# Designing a minibinder against a *Thermus thermophilus* acetyltransferase

How does a small protein hold a surface that is greasy in one place and charged in the next? The target is a probable acetyltransferase (phosphonate metabolism protein) from *Thermus thermophilus*. Its site is built from loops. One stretch offers the nonpolar residues W3, P4, I7, V8, A9 and P10; another offers the aromatic residues Y22, Y39, Y41 and F56. Around them sit charges: R21 and R55 are positive, while E27, E44 and D110 are negative. A binder has to cover the nonpolar parts and answer the charges.

The binder is an 84-residue helical minibinder. Helices 2 and 3 supply most of its contacts. Structures and outcomes here are all computed, not measured, so read every effect on binding as a prediction.

Target sequence: MPWPDPIVAPTARVRGSQLARYTCVGEESVLEESVLGDYSYVMERCFLQNAHLGRFVSVAAHVCLGAPEHPLDRPSTHHFTYRSAQYGLGEDGKAFFHWRGLQKVEVDHDVWIGHGAVVLAGVRIGRGAVVGAGSVVTRDVPPYRASGPTSPPWSTSSW

Starting binder sequence: SFLDFDEDLSDDEFVELLVREAKRAHQDEGMSEWEALIIAMGDFYHYLAENFDIDDPEDEEEARRLYKKFLKEMKEEVGIKFEQ

Each variant is compared with the reference, the best design so far.

1. What happens when a charge leaves one part of the interface and another enters elsewhere? The variant combines E35F and L71R. In the reference, binder E35 on helix 2 lies near target E44, a like charge, and binder L71 on helix 3 rests against target I7. The pair is predicted to be strongly damaging, and the reference stays. The model finds no dependable placement for this binder, so there are no new contacts to read. Arginine probably suits the nonpolar neighborhood of I7 poorly, though E35F may share the blame.

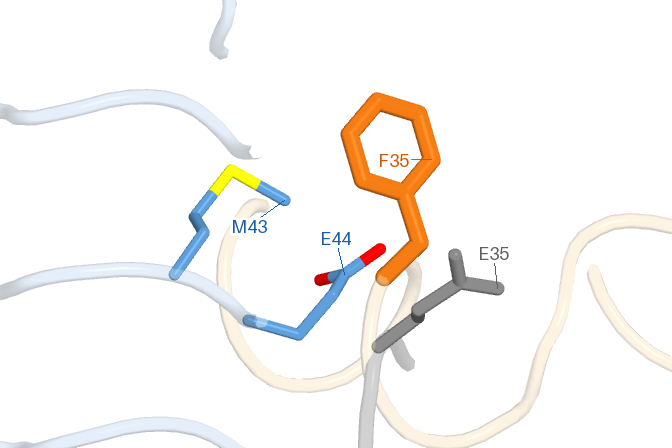
Close-up of E35F with target residues M43 and E44; the old side chain is gray, the new one orange and the target's residues blue. Only one of the repeated predictions is pictured each time, with dashes for its possible hydrogen bonds; a bond that most other predictions lack is treated as absent in the text.

2. Does the shape of a nonpolar side chain matter if its size barely changes? The variant is I38L alone. Binder I38, on helix 2, touches target C24, Y41 and M43. The substitution is computed to be unfavorable, and the reference is kept. L38 still meets C24 and M43 but exchanges Y41 for G26, while binder E83 gains contact with target P10. The lost contact with the aromatic Y41 may explain the result.

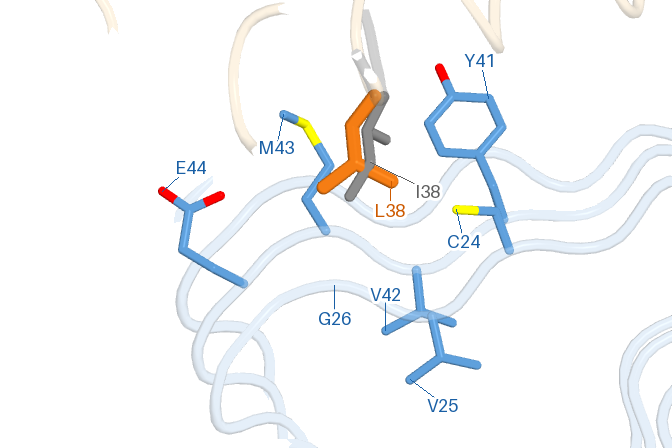
Close-up of I38L with target residues C24, V25, G26, Y41, V42, M43 and E44.

3. Can a residue away from the interface affect the outcome? The variant is E29K, a charge reversal on helix 1, where binder E29 has no lasting contact with the target. It is predicted to be damaging, so the reference does not change. K29 has no lasting contact either, and the contacts do not explain the loss.

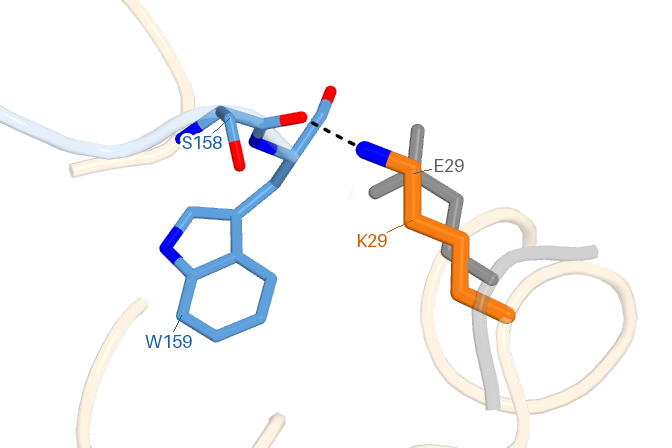
Close-up of E29K with target residues S158 and W159.

4. What if two aromatic residues are trimmed and a charge is added, all on helix 2? The variant combines W34F, Y45F and A49K. Binder W34 covers target I7, V8, A9, P10 and E27. Binder Y45 lies against Y22, T23, Y39 and Y41, and its side chain hydrogen-bonds to the backbone of Y22 and T23. Binder A49 touches F56. Together the substitutions are predicted to be advantageous, and this variant becomes the reference. F34 now meets I7, A9, C24, G26 and E27; F45 gives up the hydrogen bonds but reaches F56 along with Y22, Y39 and Y41. K49 keeps F56 and forms a salt bridge with target D110. That pairing of opposite charges is a likely contributor, but the three effects cannot be separated.

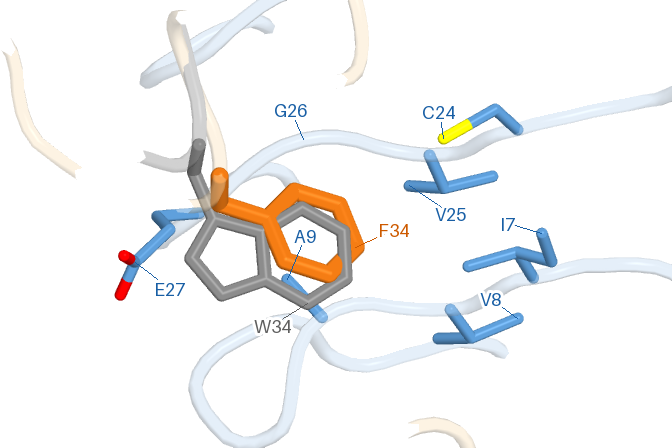
Close-up of W34F with target residues I7, V8, A9, C24, V25, G26 and E27.

5. How does the design respond to more polar side chains near its edges? The variant combines F2Y, L37Q and E83Q. Binder F2 and E83 have no lasting target contact, while binder L37 only grazes target I7. The set is computed to be strongly unfavorable; the reference holds. No trustworthy pose emerges. Polar glutamine may suit the surroundings of I7 less well than leucine, but nothing here isolates L37Q.

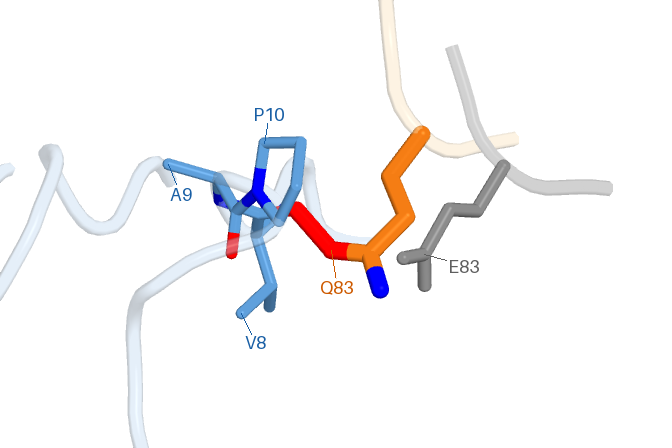
Close-up of E83Q with target residues V8, A9 and P10.

6. How much does the side chain at position 45 matter? The variant combines S32T, E35D and F45G. Binder S32 has no lasting contact, E35 still sits near the like-charged target E44, and F45 lies among Y22, Y39, Y41 and F56. The combination is predicted to be severely damaging, and the reference remains. The binder's placement becomes unreliable. Glycine has no side chain with which to cover those aromatic residues, a plausible cause, although two other substitutions come with it.

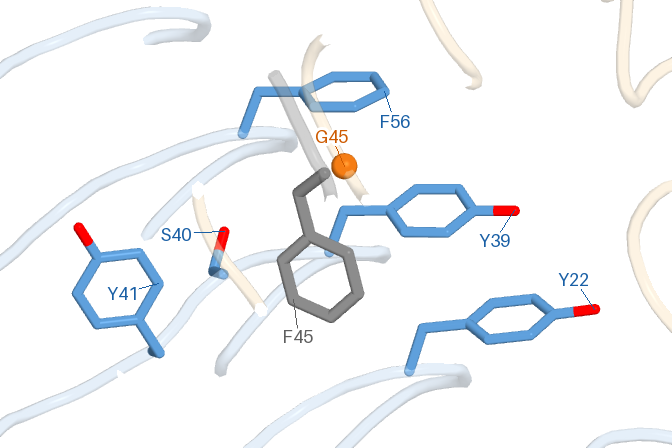
Close-up of F45G with target residues Y22, Y39, S40, Y41 and F56.

7. Is any large nonpolar side chain enough at position 34? The variant is F34L alone. Binder F34 touches target I7, A9, C24, G26 and E27. The substitution is computed to be strongly unfavorable, so F34 stays in the reference. The model no longer places the binder with confidence. Since leucine is also nonpolar, the likely loss is the aromatic ring.

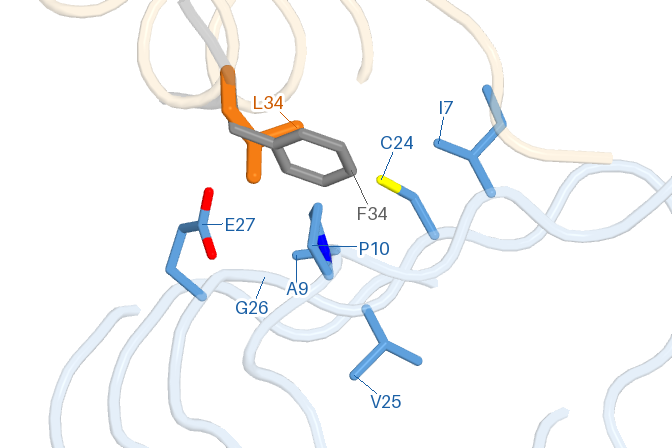
Close-up of F34L with target residues I7, A9, P10, C24, V25, G26 and E27.

8. Can an aromatic side chain be added on one helix while another is removed from its neighbor? The variant combines I38F and Y67L. Binder I38 meets target C24, Y41 and M43; binder Y67, on helix 3, meets P4 and Y22. The pair is predicted to be strongly damaging, and the reference is unchanged. With no settled pose, new contacts cannot be assigned. Phenylalanine may be too large for the place isoleucine fills, but Y67L could equally be responsible.

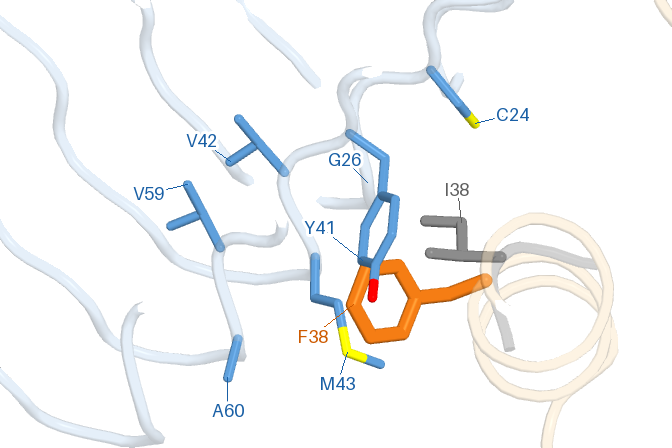
Close-up of I38F, the variant laid onto the earlier design's pose, with target residues C24, G26, Y41, V42, M43, V59 and A60.

9. What does proline do within helix 3? The variant is L71P alone, at the binder residue that rests against target I7. It is computed to be very unfavorable, and the reference keeps L71. P71 has no lasting contact, and the whole pose shifts: binder F45 gains C24, F34 loses C24, and R64 loses P4. Proline fits poorly inside a helix, which probably contributes.

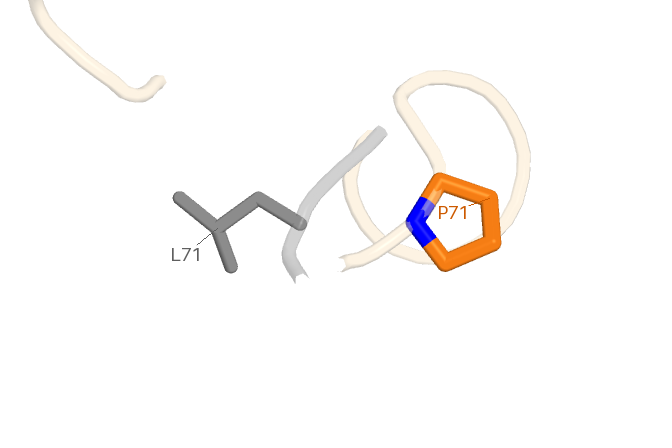
Close-up of L71P, the old binder laid onto the new pose, with no target residue close enough to be drawn.

10. Can the lysine at 49 give way to a nonpolar residue while position 71 turns polar? The variant combines G42N, K49L and L71N. Binder G42 grazes target Y41, K49 touches F56 and pairs with D110, and L71 rests against I7. Together they are predicted to be severely damaging, leaving the reference in place. The pose cannot be trusted. Leucine cannot keep the salt bridge and asparagine is a polar partner for I7; either change could contribute.

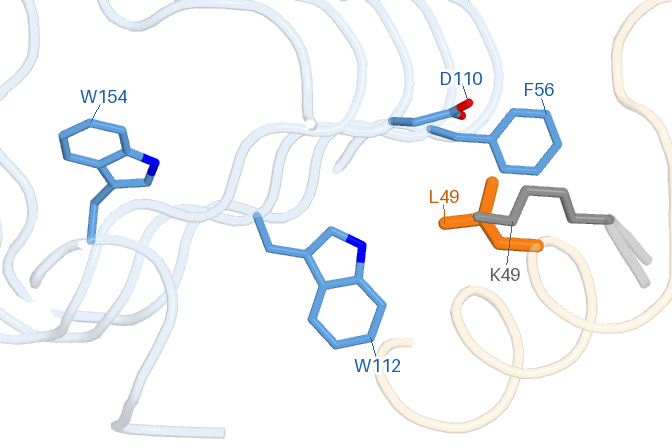
Close-up of K49L with target residues F56, D110, W112 and W154.

11. Does helix 3 need its charges? The variant combines E60S and R64I. Binder E60 lies against target W3 and forms a salt bridge with R21, while binder R64 touches P4. The pair is computed to be strongly unfavorable; the reference stands. No reliable arrangement is found. Serine cannot replace the negative charge facing R21, a likely part of the problem, though R64I is not tested separately.

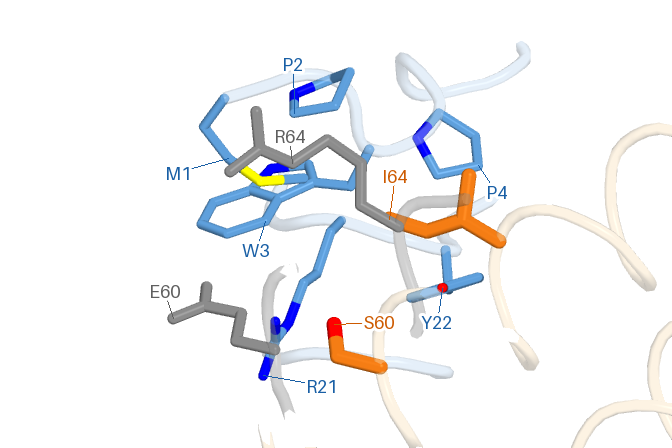
Close-up of R64I and E60S with target residues M1, P2, W3, P4, R21 and Y22.

12. Can the edges of the interface be made more nonpolar? The variant combines S1M, H46F and R64V. Binder S1 brushes target W154, S155, T156 and S157; binder H46 rests on W154, and R64 on P4. The set is predicted to be damaging, and is not carried forward. M1 has no lasting contact, F46 stays on W154, and V64 only skims Y22. Binder I39 also loses W159. These thinner contacts may account for the decline, without showing which substitution matters most.

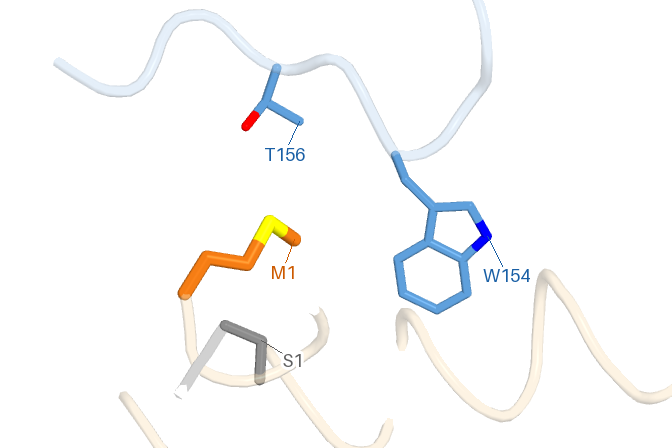
Close-up of S1M with target residues W154 and T156.

13. What if two charged residues and one aromatic residue are all exchanged? The variant combines F45Q, K49Y and E60M. Binder F45 covers target Y22, Y39, Y41 and F56; K49 touches F56 and pairs with D110; E60 touches W3 and pairs with R21. The combination is computed to be strongly unfavorable, so the reference persists. The modelled binder finds no firm position. Both salt bridges lose their charged binder partner, a probable cost, but the share due to F45Q is unknown.

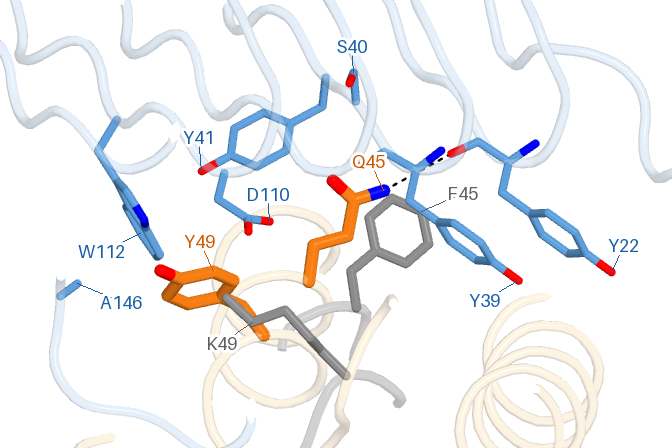
Close-up of F45Q and K49Y with target residues Y22, Y39, S40, Y41, D110, W112 and A146.

14. Is there room for a slightly larger side chain on helix 3? The variant is A63V alone, at a binder residue that just reaches target Y22. It is predicted to be advantageous and becomes the new reference. V63 rests against both Y22 and Y39, while binder R64 loses its contact with P4. The larger nonpolar side chain probably covers the two tyrosines better.

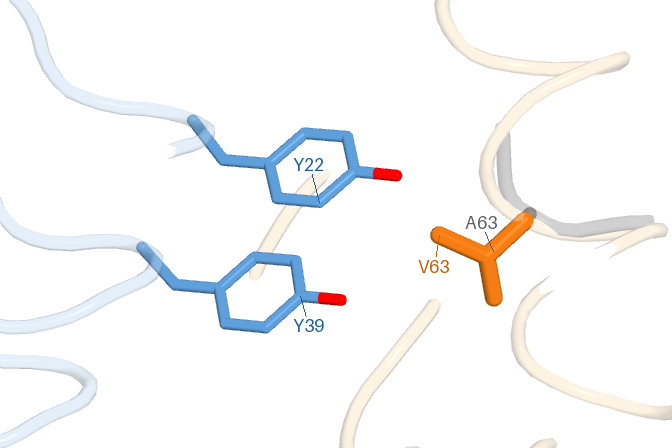
Close-up of A63V with target residues Y22 and Y39.

15. Can leucine do the work of tyrosine at position 67? The variant combines D4N and Y67L. Binder D4 has no lasting contact, while Y67 touches target P4 and Y22. The pair is computed to be strongly unfavorable, and the reference keeps both original residues. L67 meets W3 and Y22 but not P4. Binder M41 and F45 gain W3, and L71 gains P2; meanwhile L48 loses Y39, V63 loses Y22, and the hydrogen bond between E60 and Y22 disappears. Losing tyrosine's aromatic ring may matter, but D4N is not excluded.

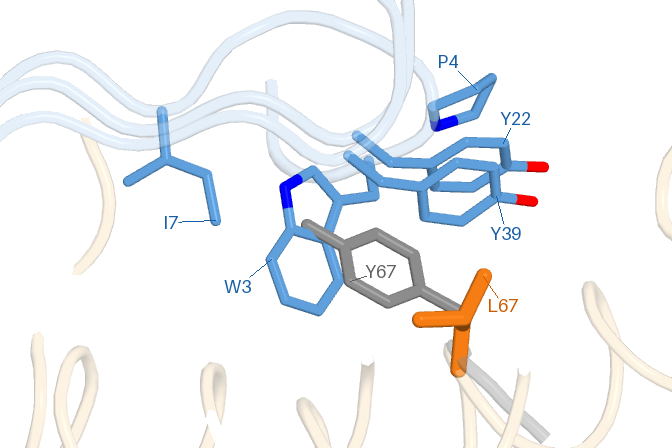
Close-up of Y67L with target residues W3, P4, I7, Y22 and Y39.

16. Can a larger aromatic residue at 34 accompany a smaller side chain at 82? The variant combines F34W and F82V. Binder F34 meets target I7, A9, P10 and E27, and binder F82 touches I7. The pair is predicted to be tolerated, with essentially no change, and the reference is retained. W34 adds V8 to the same set, whereas V82 has no lasting contact. A gain at one position may offset a loss at the other.

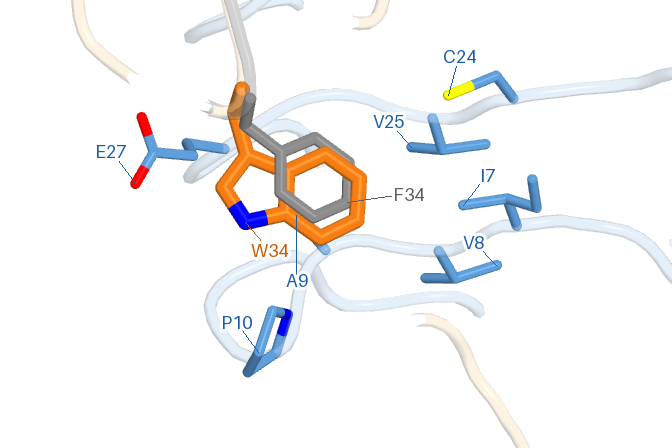
Close-up of F34W with target residues I7, V8, A9, P10, C24, V25 and E27.

17. What if one charge is removed from each of helices 2 and 3? The variant combines E35T and R64L. Binder E35 faces the like charge of target E44; binder R64 only skims W3, P4 and Y22. The pair is computed to be favorable, and it becomes the reference. T35 lightly touches E27, M43 and E44, while L64 settles against W3. Binder S32 gains a hydrogen bond to E27 and L71 gains P4, though E60 loses its hydrogen bond to Y22. Relief of the repulsion near E44 may help, as may the nonpolar contact with W3.

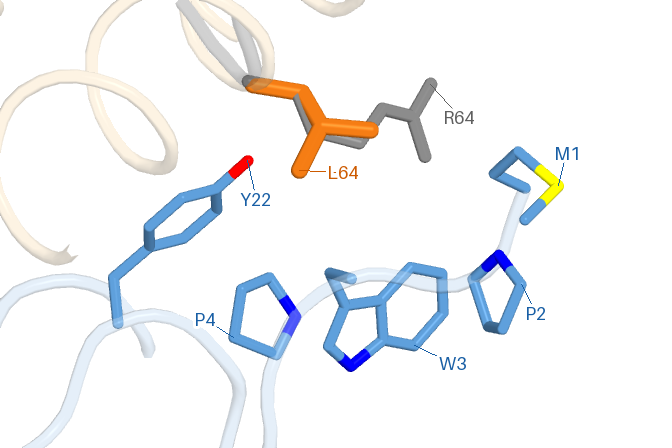
Close-up of R64L with target residues M1, P2, W3, P4 and Y22.

18. How much does the isoleucine at 39 contribute? The variant combines I39A and E73L. Binder I39 rests against target M43, and E73 has no lasting contact. The pair is predicted to be neutral, so the reference is not replaced. A39 only brushes M43, L73 touches nothing lastingly, and L71 loses P4. The M43 contact may carry little weight, unless E73L hides a cost.

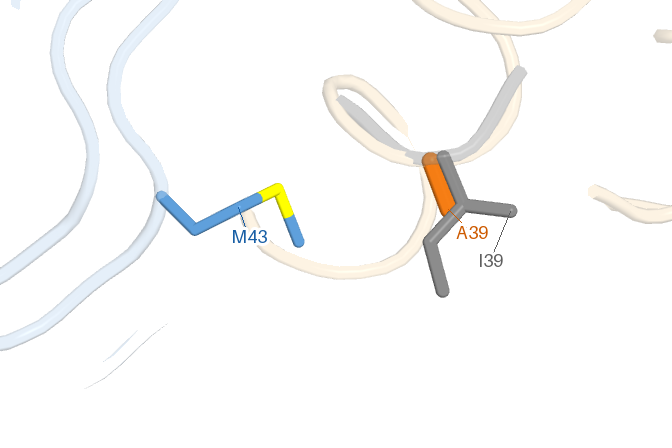
Close-up of I39A with target residue M43.

The best design overall is therefore the reference carrying W34F, E35T, Y45F, A49K, A63V and R64L. It is predicted to be far better than the starting design, with a confidently modelled interface.

Final binder sequence: SFLDFDEDLSDDEFVELLVREAKRAHQDEGMSEFTALIIAMGDFFHYLKENFDIDDPEDEEEVLRLYKKFLKEMKEEVGIKFEQ

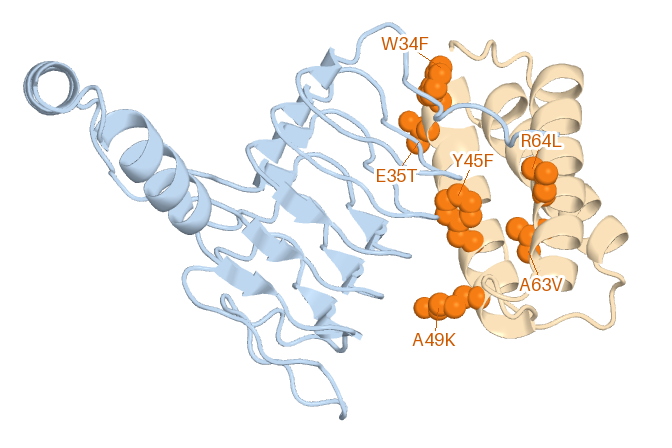
The whole final complex, with the target pale blue, the binder pale orange, and the side chains that differ from the start shown as orange spheres.

**What this target wants from a binder**

The predictions favor a nonpolar core on helix 2. Position 34 calls for an aromatic side chain over target I7, A9, P10 and E27: phenylalanine works, tryptophan appears acceptable, and leucine alone is strongly damaging. Position 38 favors isoleucine against C24, Y41 and M43; leucine is worse, and phenylalanine fails in company with Y67L. At position 45, phenylalanine belongs to a successful combination among Y22, Y39, Y41 and F56, while glycine and glutamine appear only in failed ones.

Helix 3 completes the cover. Valine at 63 suits Y22 and Y39, the clearest single gain. Leucine at 71 should stay near I7: proline alone is strongly damaging, and arginine and asparagine occur only in failed combinations. Tyrosine at 67 is best kept against P4 and Y22, although leucine is never tested there alone. Leucine at 64 succeeds beside W3 together with E35T, but isoleucine and valine sit in losing combinations, so a general preference for nonpolar residues there is unproven.

Charges should match their partners. Lysine at 49 faces D110 and glutamate at 60 faces R21; variants that remove either charge do badly, always with other substitutions present. Near E44, a neutral threonine at 35 looks promising, but its effect is not isolated.

What to avoid, then, is polar or helix-breaking residues opposite I7, loss of the aromatic ring at 34, and loss of the charges facing D110 and R21. Positions 39 and 82 seem more forgiving, within the pairs tested. Distance from the target is no guarantee of safety either: E29K is predicted to be damaging without any contact to explain it.